Client: What is the target, and where on it does the binder sit?

Consultant: The target is a DUF4314 domain-containing protein from Actinomycetes, and the sequence used may be just one domain of it. The site is mostly loop: T12 to L19, then D32 and L33, then G43 to D53, with D31, T35 and H37 on neighbouring strands. It mixes greasy and aromatic residues (Y14, L33, L46, I49), acids (D31, D32, E52, D53) and small polar ones (T17, S44, N45).

Client: These are the two sequences I start from; the binder is a nanobody, numbered sequentially along its chain.
Target: MTPGQRVRLIATSYPYTTLRPGVLGTVAFVDDLGTVHVDWDTGSNLGLIPGEDSWETLPTEKPEK
Starting binder: EVQLVESGGGLVQPGGSLRLSCAASGSISGVRIMAWYRQAPGKGRELVAGIAYLGTTKYADSVKGRFTISRDNAKNTLYLQMNSLRPEDTAVYYCAFEIVTADNDRPVDYWGQGTLVTVSS

Co-folded model of the target and the binder:
């Protein structure tokens, strides 16, 4: 995962999120634990944990500006 | 206010073992990830091991097979069993908890003050 990639949420292990499956977001960064930090289009910043959360990467889009 | 407190550090001979613990000194909820980092003099801080809420683990290559991370979710306590210690494991070991806040699920990290592990003959 690299910053700027678009992702779609499939499922998260965090039960209190308001995110729904299918929401879109943009990868902000990946930390040294492998957690994918995402700026979700809904305004959420919920991270994705490999092995506990699932998502799909969308095709690369043209960069803004 | 939450503080993380490490314990279990000390001086040990090569080949020895230590068990580190880290506990929160206050009420804390929403901890998704717990991790151990270490920093040797003159080096950057590096990940040692991490463990997520459902038990998924990650280890630095340099410690695989020698160190075991575990957590107790009910007590919000983190552990590191360090076996077959080597001089290059000498460092200050820090625990870190990542919580998810009600502020748009924004993650917030808490860090301990560190505990010194010295491996020397």
């Amino acid at each position: 995962m690299t910053p700027g990639q678009r992702v779609r949420l499939i499922a998260t292990s965090y039960p209190y999120t308001t995110l729904r499956p299918g929401v879109l977001g943009t990868v902000a960064f990946v930390d040294d634990l492998g957690t994918v930090h995402v700026d979700w289009d809904t305004g959420s910043n919920l991270g994705l944990i490999p092995g506990e959360d699932s998502w799909e990467t969308l095709p690369t889009e043209k960069p803004e500006k | 206010e939450v503080q993380l407190v490490e314990s279990g550090g000390g001086l040990v001979q090569p080949g020895g073992s230590l068990r580190l613990s880290c506990a929160a000194s206050g009420s804390i909820s929403g901890v998704r990830i717990m991790a151990w980092y270490r920093q040797a003099p003159g080096k950057g801080r590096e990940l040692v091991a991490g463990i997520a809420y459902l038990g998924t683990t990650k280890y630095a290559d340099s410690v695989k097979g020698r160190f075991t991370i575990s957590r107790d979710n009910a007590k919000n306590t983190l552990y590191l069993q360090m076996n077959s210690l080597r001089p290059e494991d000498t460092a200050v070991y820090y625990c870190a908890f990542e919580i998810v806040t009600a502020d748009n699920d924004r993650p917030v990290d808490y860090w301990g003050q560190g505990t010194l592990v010295t491996v020397s003959s």

Consultant: That binder is the first parent sequence. Its R32 pairs with the target's D53, its CDR2 lines up along E52, and its CDR3 reaches Y14, L46 and the T17/S44 patch. Structures and outcomes alike are computer estimates, derived from predicted interfaces; no binding has been measured.

Client: In the first trial, the substitution is D105→E in CDR3. D105 hydrogen-bonds to T17 and S44 and packs against L46. Is the binder improved?

Consultant: It appears so; binding is predicted to be better, and E105 joins the parent sequence. E105 keeps those contacts and adds T18, including a hydrogen bond to its backbone. The likely reason is reach: glutamate has the same charge as aspartate on a longer side chain.

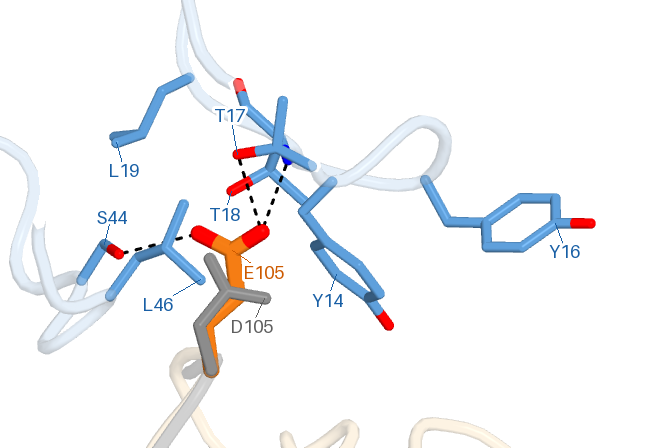
D105→E, with the old side chain gray, the new one orange and target residues, including T17, T18, S44 and L46, blue. The close-ups each come from a single predicted structure, whose polar contacts are dashed; the text counts only contacts that most of the models share.

Client: Next, a paired trial in CDR1: R32→G with I33→L. R32 bridges to D53, hydrogen-bonds to T12 and the backbone of G47, and packs on Y14, L46 and I49; I33 packs on T35 and I49. Claim: this variant is the better binder. Agree or disagree?

Consultant: Disagree; it is predicted to bind far worse, so the parent sequence stands. The model finds no reliable placement for the variant, so there are no new contacts to read. Glycine has no side chain to replace arginine's charge, which probably matters, but the pair can't be split.

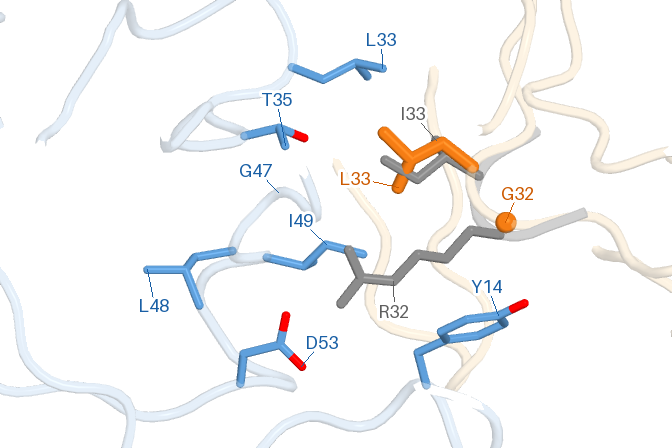
R32→G and I33→L, laid onto the earlier design's pose, near Y14, I49 and D53.

Client: Now L54→F in CDR2 with E105→Y in CDR3. L54 packs on S13 and E52, with a backbone hydrogen bond to E52; E105 has the contacts you just described. Would this be a step backward?

Consultant: Yes, a large one by prediction, and neither change is kept. F54 holds the same contacts as L54. Y105 touches only G43 and S44, and N104 loses its backbone bond to N45. Losing glutamate's charged, hydrogen-bonding group is the likelier cause, though the trial doesn't isolate it.

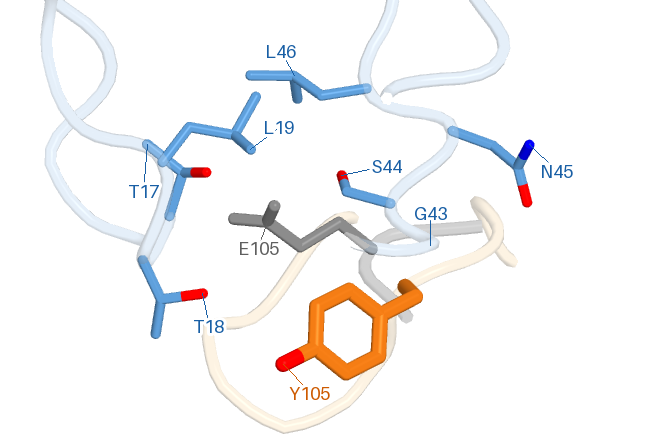
E105→Y, with T17, T18, S44 and L46 among the target residues.

Client: K58→N, also in CDR2. K58 hydrogen-bonds to the backbone of D32 and packs on L33. Is the binder improved by it?

Consultant: It appears so: predicted binding is better, and N58 is carried forward. N58 now hydrogen-bonds to the backbone of L33 instead. Elsewhere, Y53 gains Y14 and P15, and P107 gains H37, while A52 and E105 each lose a contact. A lysine near D32 looks reasonable on charge, so the contacts at this position don't explain the gain.

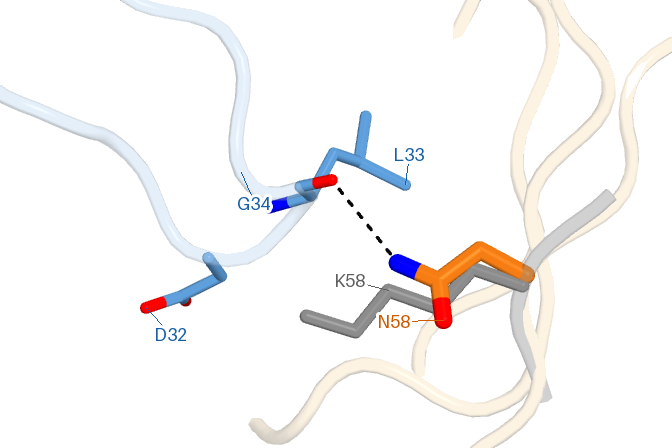
K58→N beside the target's D32, L33 and G34.

Client: A single substitution, R32→M. R32 still has its bridge to D53, its hydrogen bonds to T12 and the backbone of G47, and its packing on Y14, L46 and I49. Claim: the methionine variant binds better. Agree?

Consultant: Disagree; predicted binding is far worse, and R32 stays. No trustworthy pose emerges, so M32's contacts can't be described. Methionine is long and greasy but uncharged, so it can't pair with D53, which is the probable reason.

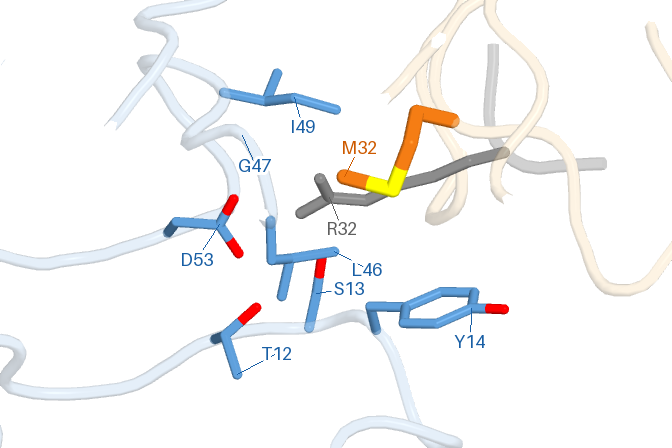
R32→M, with T12, Y14, G47, I49 and D53 among the target residues.

Client: Three together: A52→G, N58→K and V100→P. A52 packs on I49, N58 bonds to the backbone of L33, and V100 packs on Y14 and L46. A step backward?

Consultant: Yes, binding is predicted to worsen, and the parent sequence is unchanged. G52 makes only marginal contact with I49 and E52, K58 packs on L33 without the hydrogen bond, and P100 keeps both of V100's contacts. Glycine offers less surface than alanine, which may contribute, but no one change can be blamed.

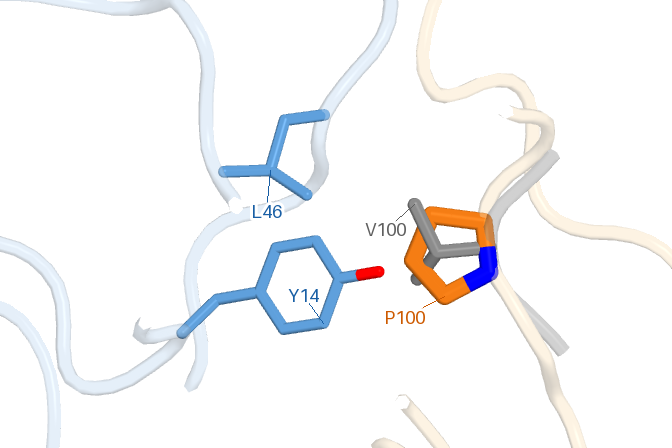
V100→P against the target's Y14 and L46.

Client: Another triple: Y53→F, T56→S and D109→R. Y53 packs on Y14 and P15 and makes a backbone bond to E52; T56 hydrogen-bonds to E52 through both backbone and side chain; D109 has no steady contact. Is the binder improved?

Consultant: It appears so; the prediction is better binding, and all three enter the parent sequence. R109 forms salt bridges with D31 and D32 and packs on L33. S56 keeps T56's contacts, while F53 keeps only its backbone bond. Opposite charges make R109 the most visible gain, but the three aren't separated.

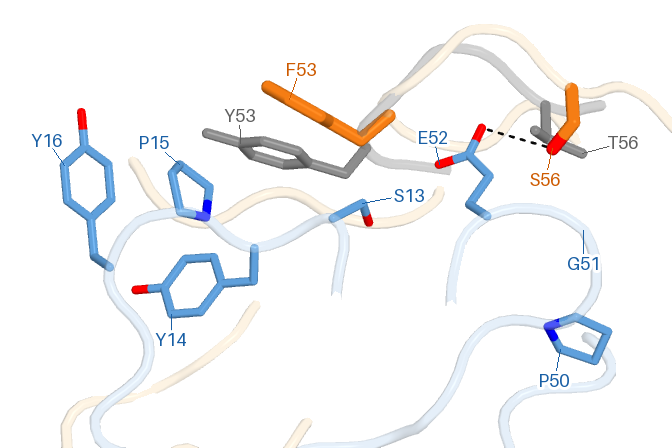
Y53→F and T56→S, near the target's Y14, P15 and E52.

Client: L54→P alone. L54 packs on S13 and E52 and makes a backbone bond to E52. Claim: proline gives the better binder. Agree or disagree?

Consultant: Disagree; it is expected to bind worse, and L54 remains. P54 still packs on E52 but loses S13 and the backbone bond, and F53 and G55 lose their backbone bonds to E52 too. Proline's rigid ring probably doesn't suit a stretch that holds the target through its backbone.

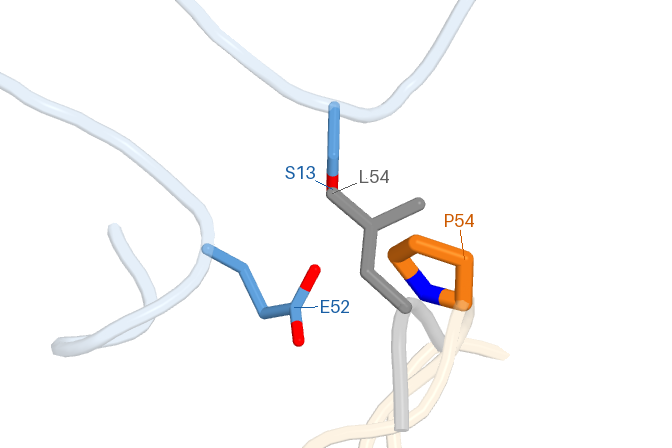
L54→P beside the target's S13 and E52.

Client: L54→Y, with R106→H in CDR3. L54's contacts are as before; R106 hydrogen-bonds to N45 and packs on it. Would this be a step backward?

Consultant: Yes, predicted binding worsens, and neither substitution is kept. Y54 reproduces all of L54's listed contacts, whereas H106 packs on N45 without the hydrogen bond. That loss may matter, but Y54's bulk could have a cost the contacts don't show.

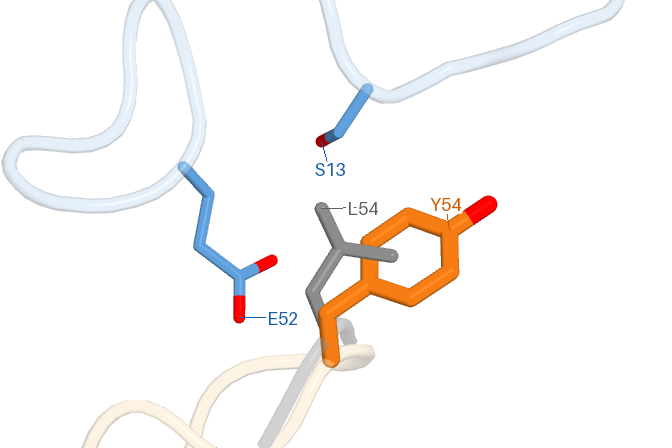
L54→Y beside the target's S13 and E52.

Client: G55→D and S56→F, still in CDR2. G55 makes a backbone bond to E52, and S56 bonds to E52 through backbone and side chain. Is the binder improved?

Consultant: It appears not; it is predicted to bind worse, so G55 and S56 stay. Both backbone bonds survive, and F53 gains S13 and P15. But F56 has no polar group to replace serine's side-chain bond, and D55 puts a negative charge near the acidic E52. Either could be the cause.

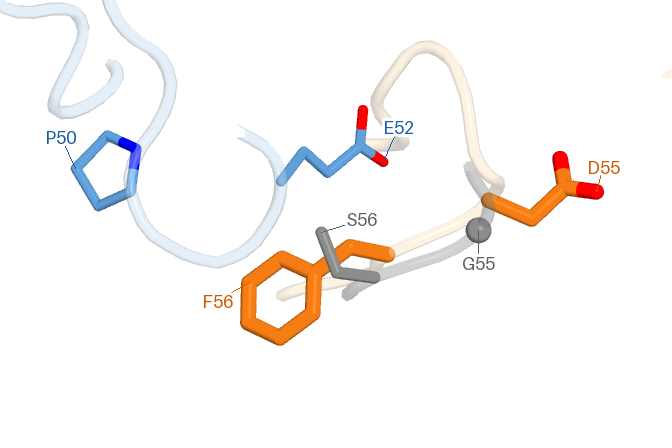
G55→D and S56→F, near the target's P50 and E52.

Client: G30→R, I33→F and N104→T. G30 only grazes Y14, I33 packs on L33 and I49, and N104 shares a backbone-to-backbone bond with N45. Claim: this triple binds better. Agree?

Consultant: Disagree; worse binding is predicted, and the parent sequence holds. Yet R30 now packs on Y14, and F33 and T104 keep the old contacts. Small losses appear elsewhere, at Y37 and V100, alongside small gains. The contacts don't really explain this result.

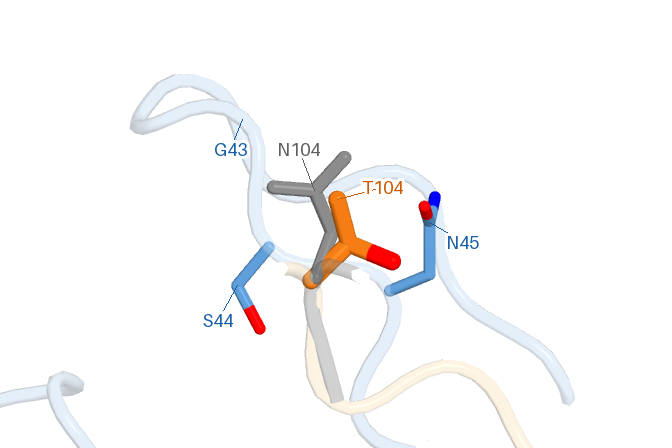
N104→T near the target's G43, S44 and N45.

Client: R32→M again, now on the newer parent sequence. R32 bridges to D53, hydrogen-bonds to T12, S13 and the backbone of G47, and packs on Y14 and I49. A step backward this time?

Consultant: Yes, and again a large one in the prediction; R32 is retained. This time the pose is readable: M32 packs on I49 and nothing else. The small gains at A52 and F53 don't make up for it. The loss of charge and hydrogen bonding is the likely reason.

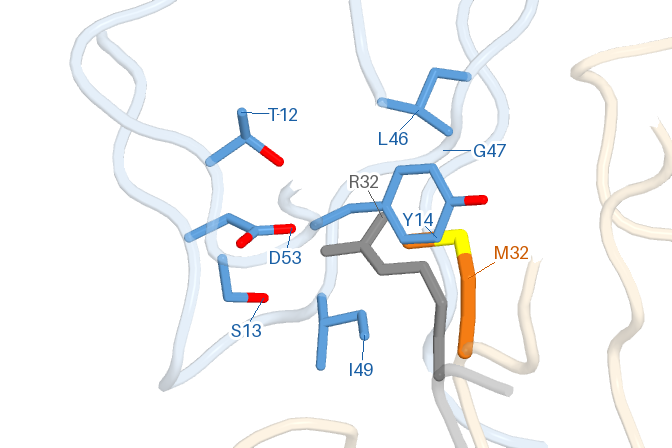
R32→M in the newer parent sequence, with S13, Y14, I49 and D53 among the target residues.

Client: A52→K with V100→L. A52 packs on E52; V100 packs on Y14 and L46. Is the binder improved?

Consultant: It appears so; predicted binding is better, and K52 and L100 are carried forward. K52 packs on I49 and E52 and hydrogen-bonds to the backbone of P50. L100 keeps V100's contacts, and F53 now packs on S13, Y14 and P15. A long, positive side chain suits a spot beside E52, though this trial can't divide the credit.

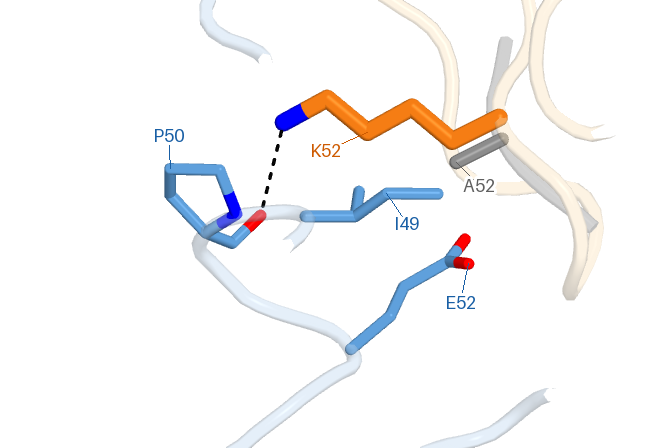
A52→K beside the target's I49, P50 and E52.

Client: G55→K, N104→S and E105→N. G55 has slight contact with E52, N104 its backbone pairing with N45, and E105 its network over T17, T18, S44 and L46. Claim: better than the parent sequence?

Consultant: Disagree; the prediction is far worse binding, and none of the three is adopted. The variant has no dependable pose, so its contacts are unknown. Asparagine is shorter than glutamate and uncharged, a plausible weakness, but the others may share the blame.

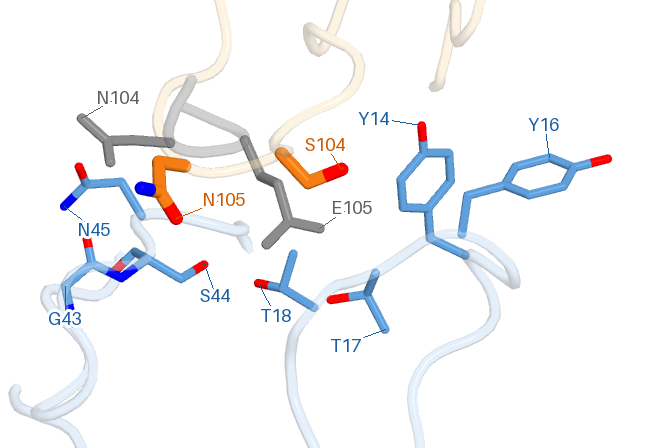
N104→S and E105→N, laid onto the earlier design's pose, near T17, T18, S44 and N45.

Client: E105→I by itself, then, with the same network at stake. A step backward?

Consultant: Yes, far backward by prediction, and E105 stays. I105 has only a backbone bond to N45. D103 picks up T18 and S44, but N104 loses its pairing with N45. A greasy side chain can't hydrogen-bond to the hydroxyls of T17, T18 and S44, and here no other substitution clouds the reading.

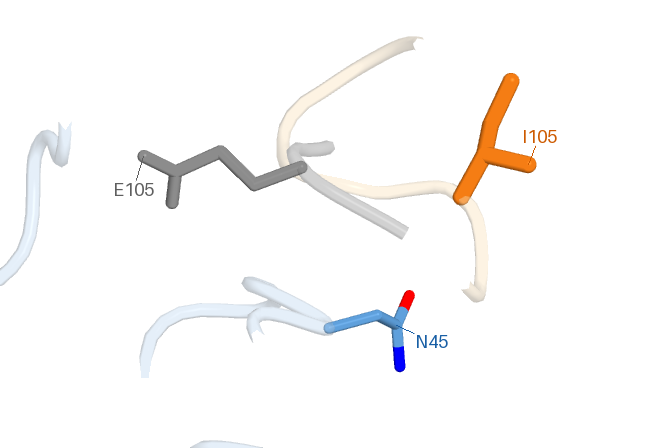
E105→I, with the old binder laid onto the new pose, near the target's N45.

Client: S56→R and R109→Y. S56 hydrogen-bonds to E52; R109 bridges to D31 and D32 and packs on L33. Is the binder improved?

Consultant: It appears not; binding is predicted to be far worse, and both old residues remain. R56 turns to G51, bonding to its backbone, and leaves E52. Y109 keeps L33 and a hydrogen bond to D31 but, being uncharged, has no salt bridges. That loss is a likely contributor, not a proven one.

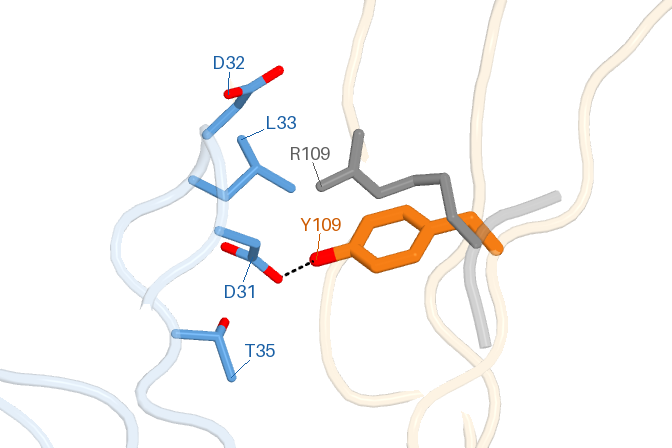
R109→Y near the target's D31, D32, L33 and T35.

Client: F53→I, L54→Y and P107→E. F53 packs on S13, Y14 and P15, and L54 on S13 and E52, each with a backbone bond to E52; P107 packs on H37. Claim: this binds better. Agree?

Consultant: Disagree; it is modelled as far worse, and the parent sequence stands. No believable pose results, so the new contacts can't be read. Isoleucine lacks the aromatic ring that F53 sets against Y14 and P15, which may count, but three changes came at once.

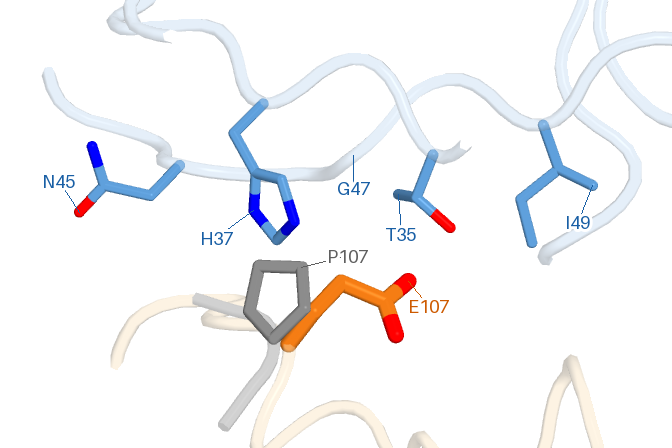
P107→E, with T35, H37 and N45 among the target residues.

Client: F53→L, L54→T and R109→E, from the same starting contacts at 53 and 54, with R109 bridging to D31 and D32. A step backward?

Consultant: Yes, a large one in the prediction, and nothing is kept. L53 merely brushes P15, and T54 bonds to E52 but loses S13. E109 sits beside D31 and D32 with the same negative charge, so repulsion is a reasonable suspect. R45's new bridge to D32 doesn't rescue the design.

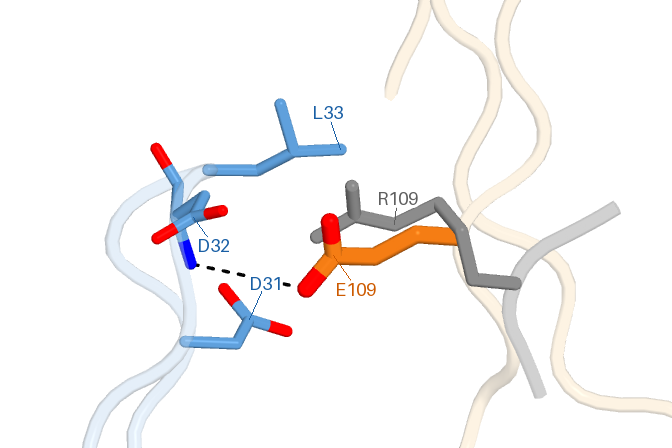
R109→E beside the target's D31, D32 and L33.

Client: K52→N alone. K52 packs on I49 and E52 and hydrogen-bonds to the backbone of P50. Is the binder improved?

Consultant: It appears not; predicted binding is far worse, and K52 stays. N52 hydrogen-bonds to E52 and packs on it but no longer reaches I49 or P50, and F53 loses S13 and Y14. Asparagine is shorter and uncharged, which probably explains much of the drop.

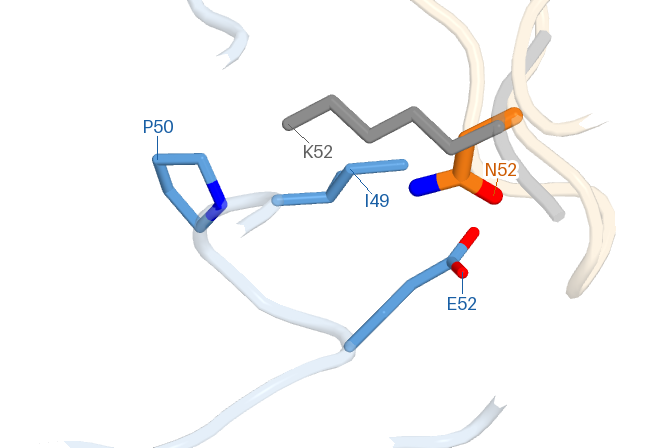
K52→N beside the target's I49, P50 and E52.

Client: So which sequence comes out best?

Consultant: The parent sequence that gained K52 and L100. Against the starting binder it carries K52, F53, S56, N58, L100, E105 and R109, and it is predicted to bind far better.
Best binder: EVQLVESGGGLVQPGGSLRLSCAASGSISGVRIMAWYRQAPGKGRELVAGIKFLGSTNYADSVKGRFTISRDNAKNTLYLQMNSLRPEDTAVYYCAFEILTADNERPVRYWGQGTLVTVSS

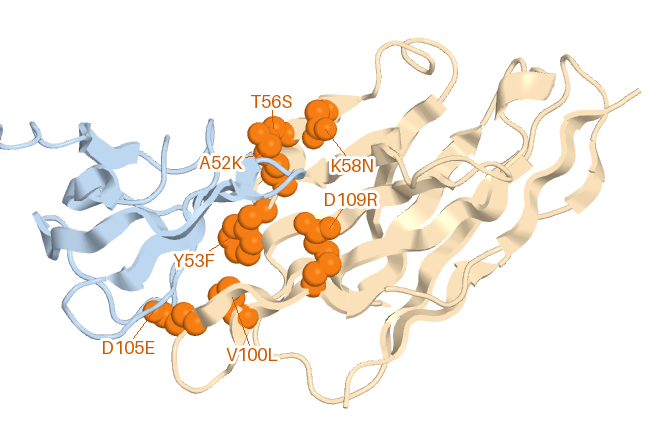
The whole complex, target pale blue and binder pale orange, with the side chains that differ from the start as orange spheres.

Client: What, then, does this target want from a binder?

Consultant: The predictions favor charge matched to its acids. Position 32 wants arginine, facing D53: methionine fails there twice on its own. Position 52 wants lysine, long enough for I49 and P50; asparagine alone fails. Arginine at 109, facing D31 and D32, looks favorable, but it was only ever changed in company.

Position 105 wants glutamate, a long acid among T17, T18 and S44. It beats aspartate, and isoleucine alone fails badly. Position 58 prefers asparagine to lysine, for reasons the contacts leave open.

Along E52, keep leucine at 54, where proline alone does harm. Phenylalanine at 53, glycine at 55 and a small serine at 56 are sensible defaults, as is a greasy leucine at 100 against Y14 and L46, but the evidence for these comes from grouped changes.

Avoid trading the charged anchors for greasy or shorter side chains, avoid proline where CDR2's backbone holds E52, and be wary of adding acids beside D31, D32 or E52. And don't judge by contacts alone: some variants keep nearly all of them and are still predicted to bind worse.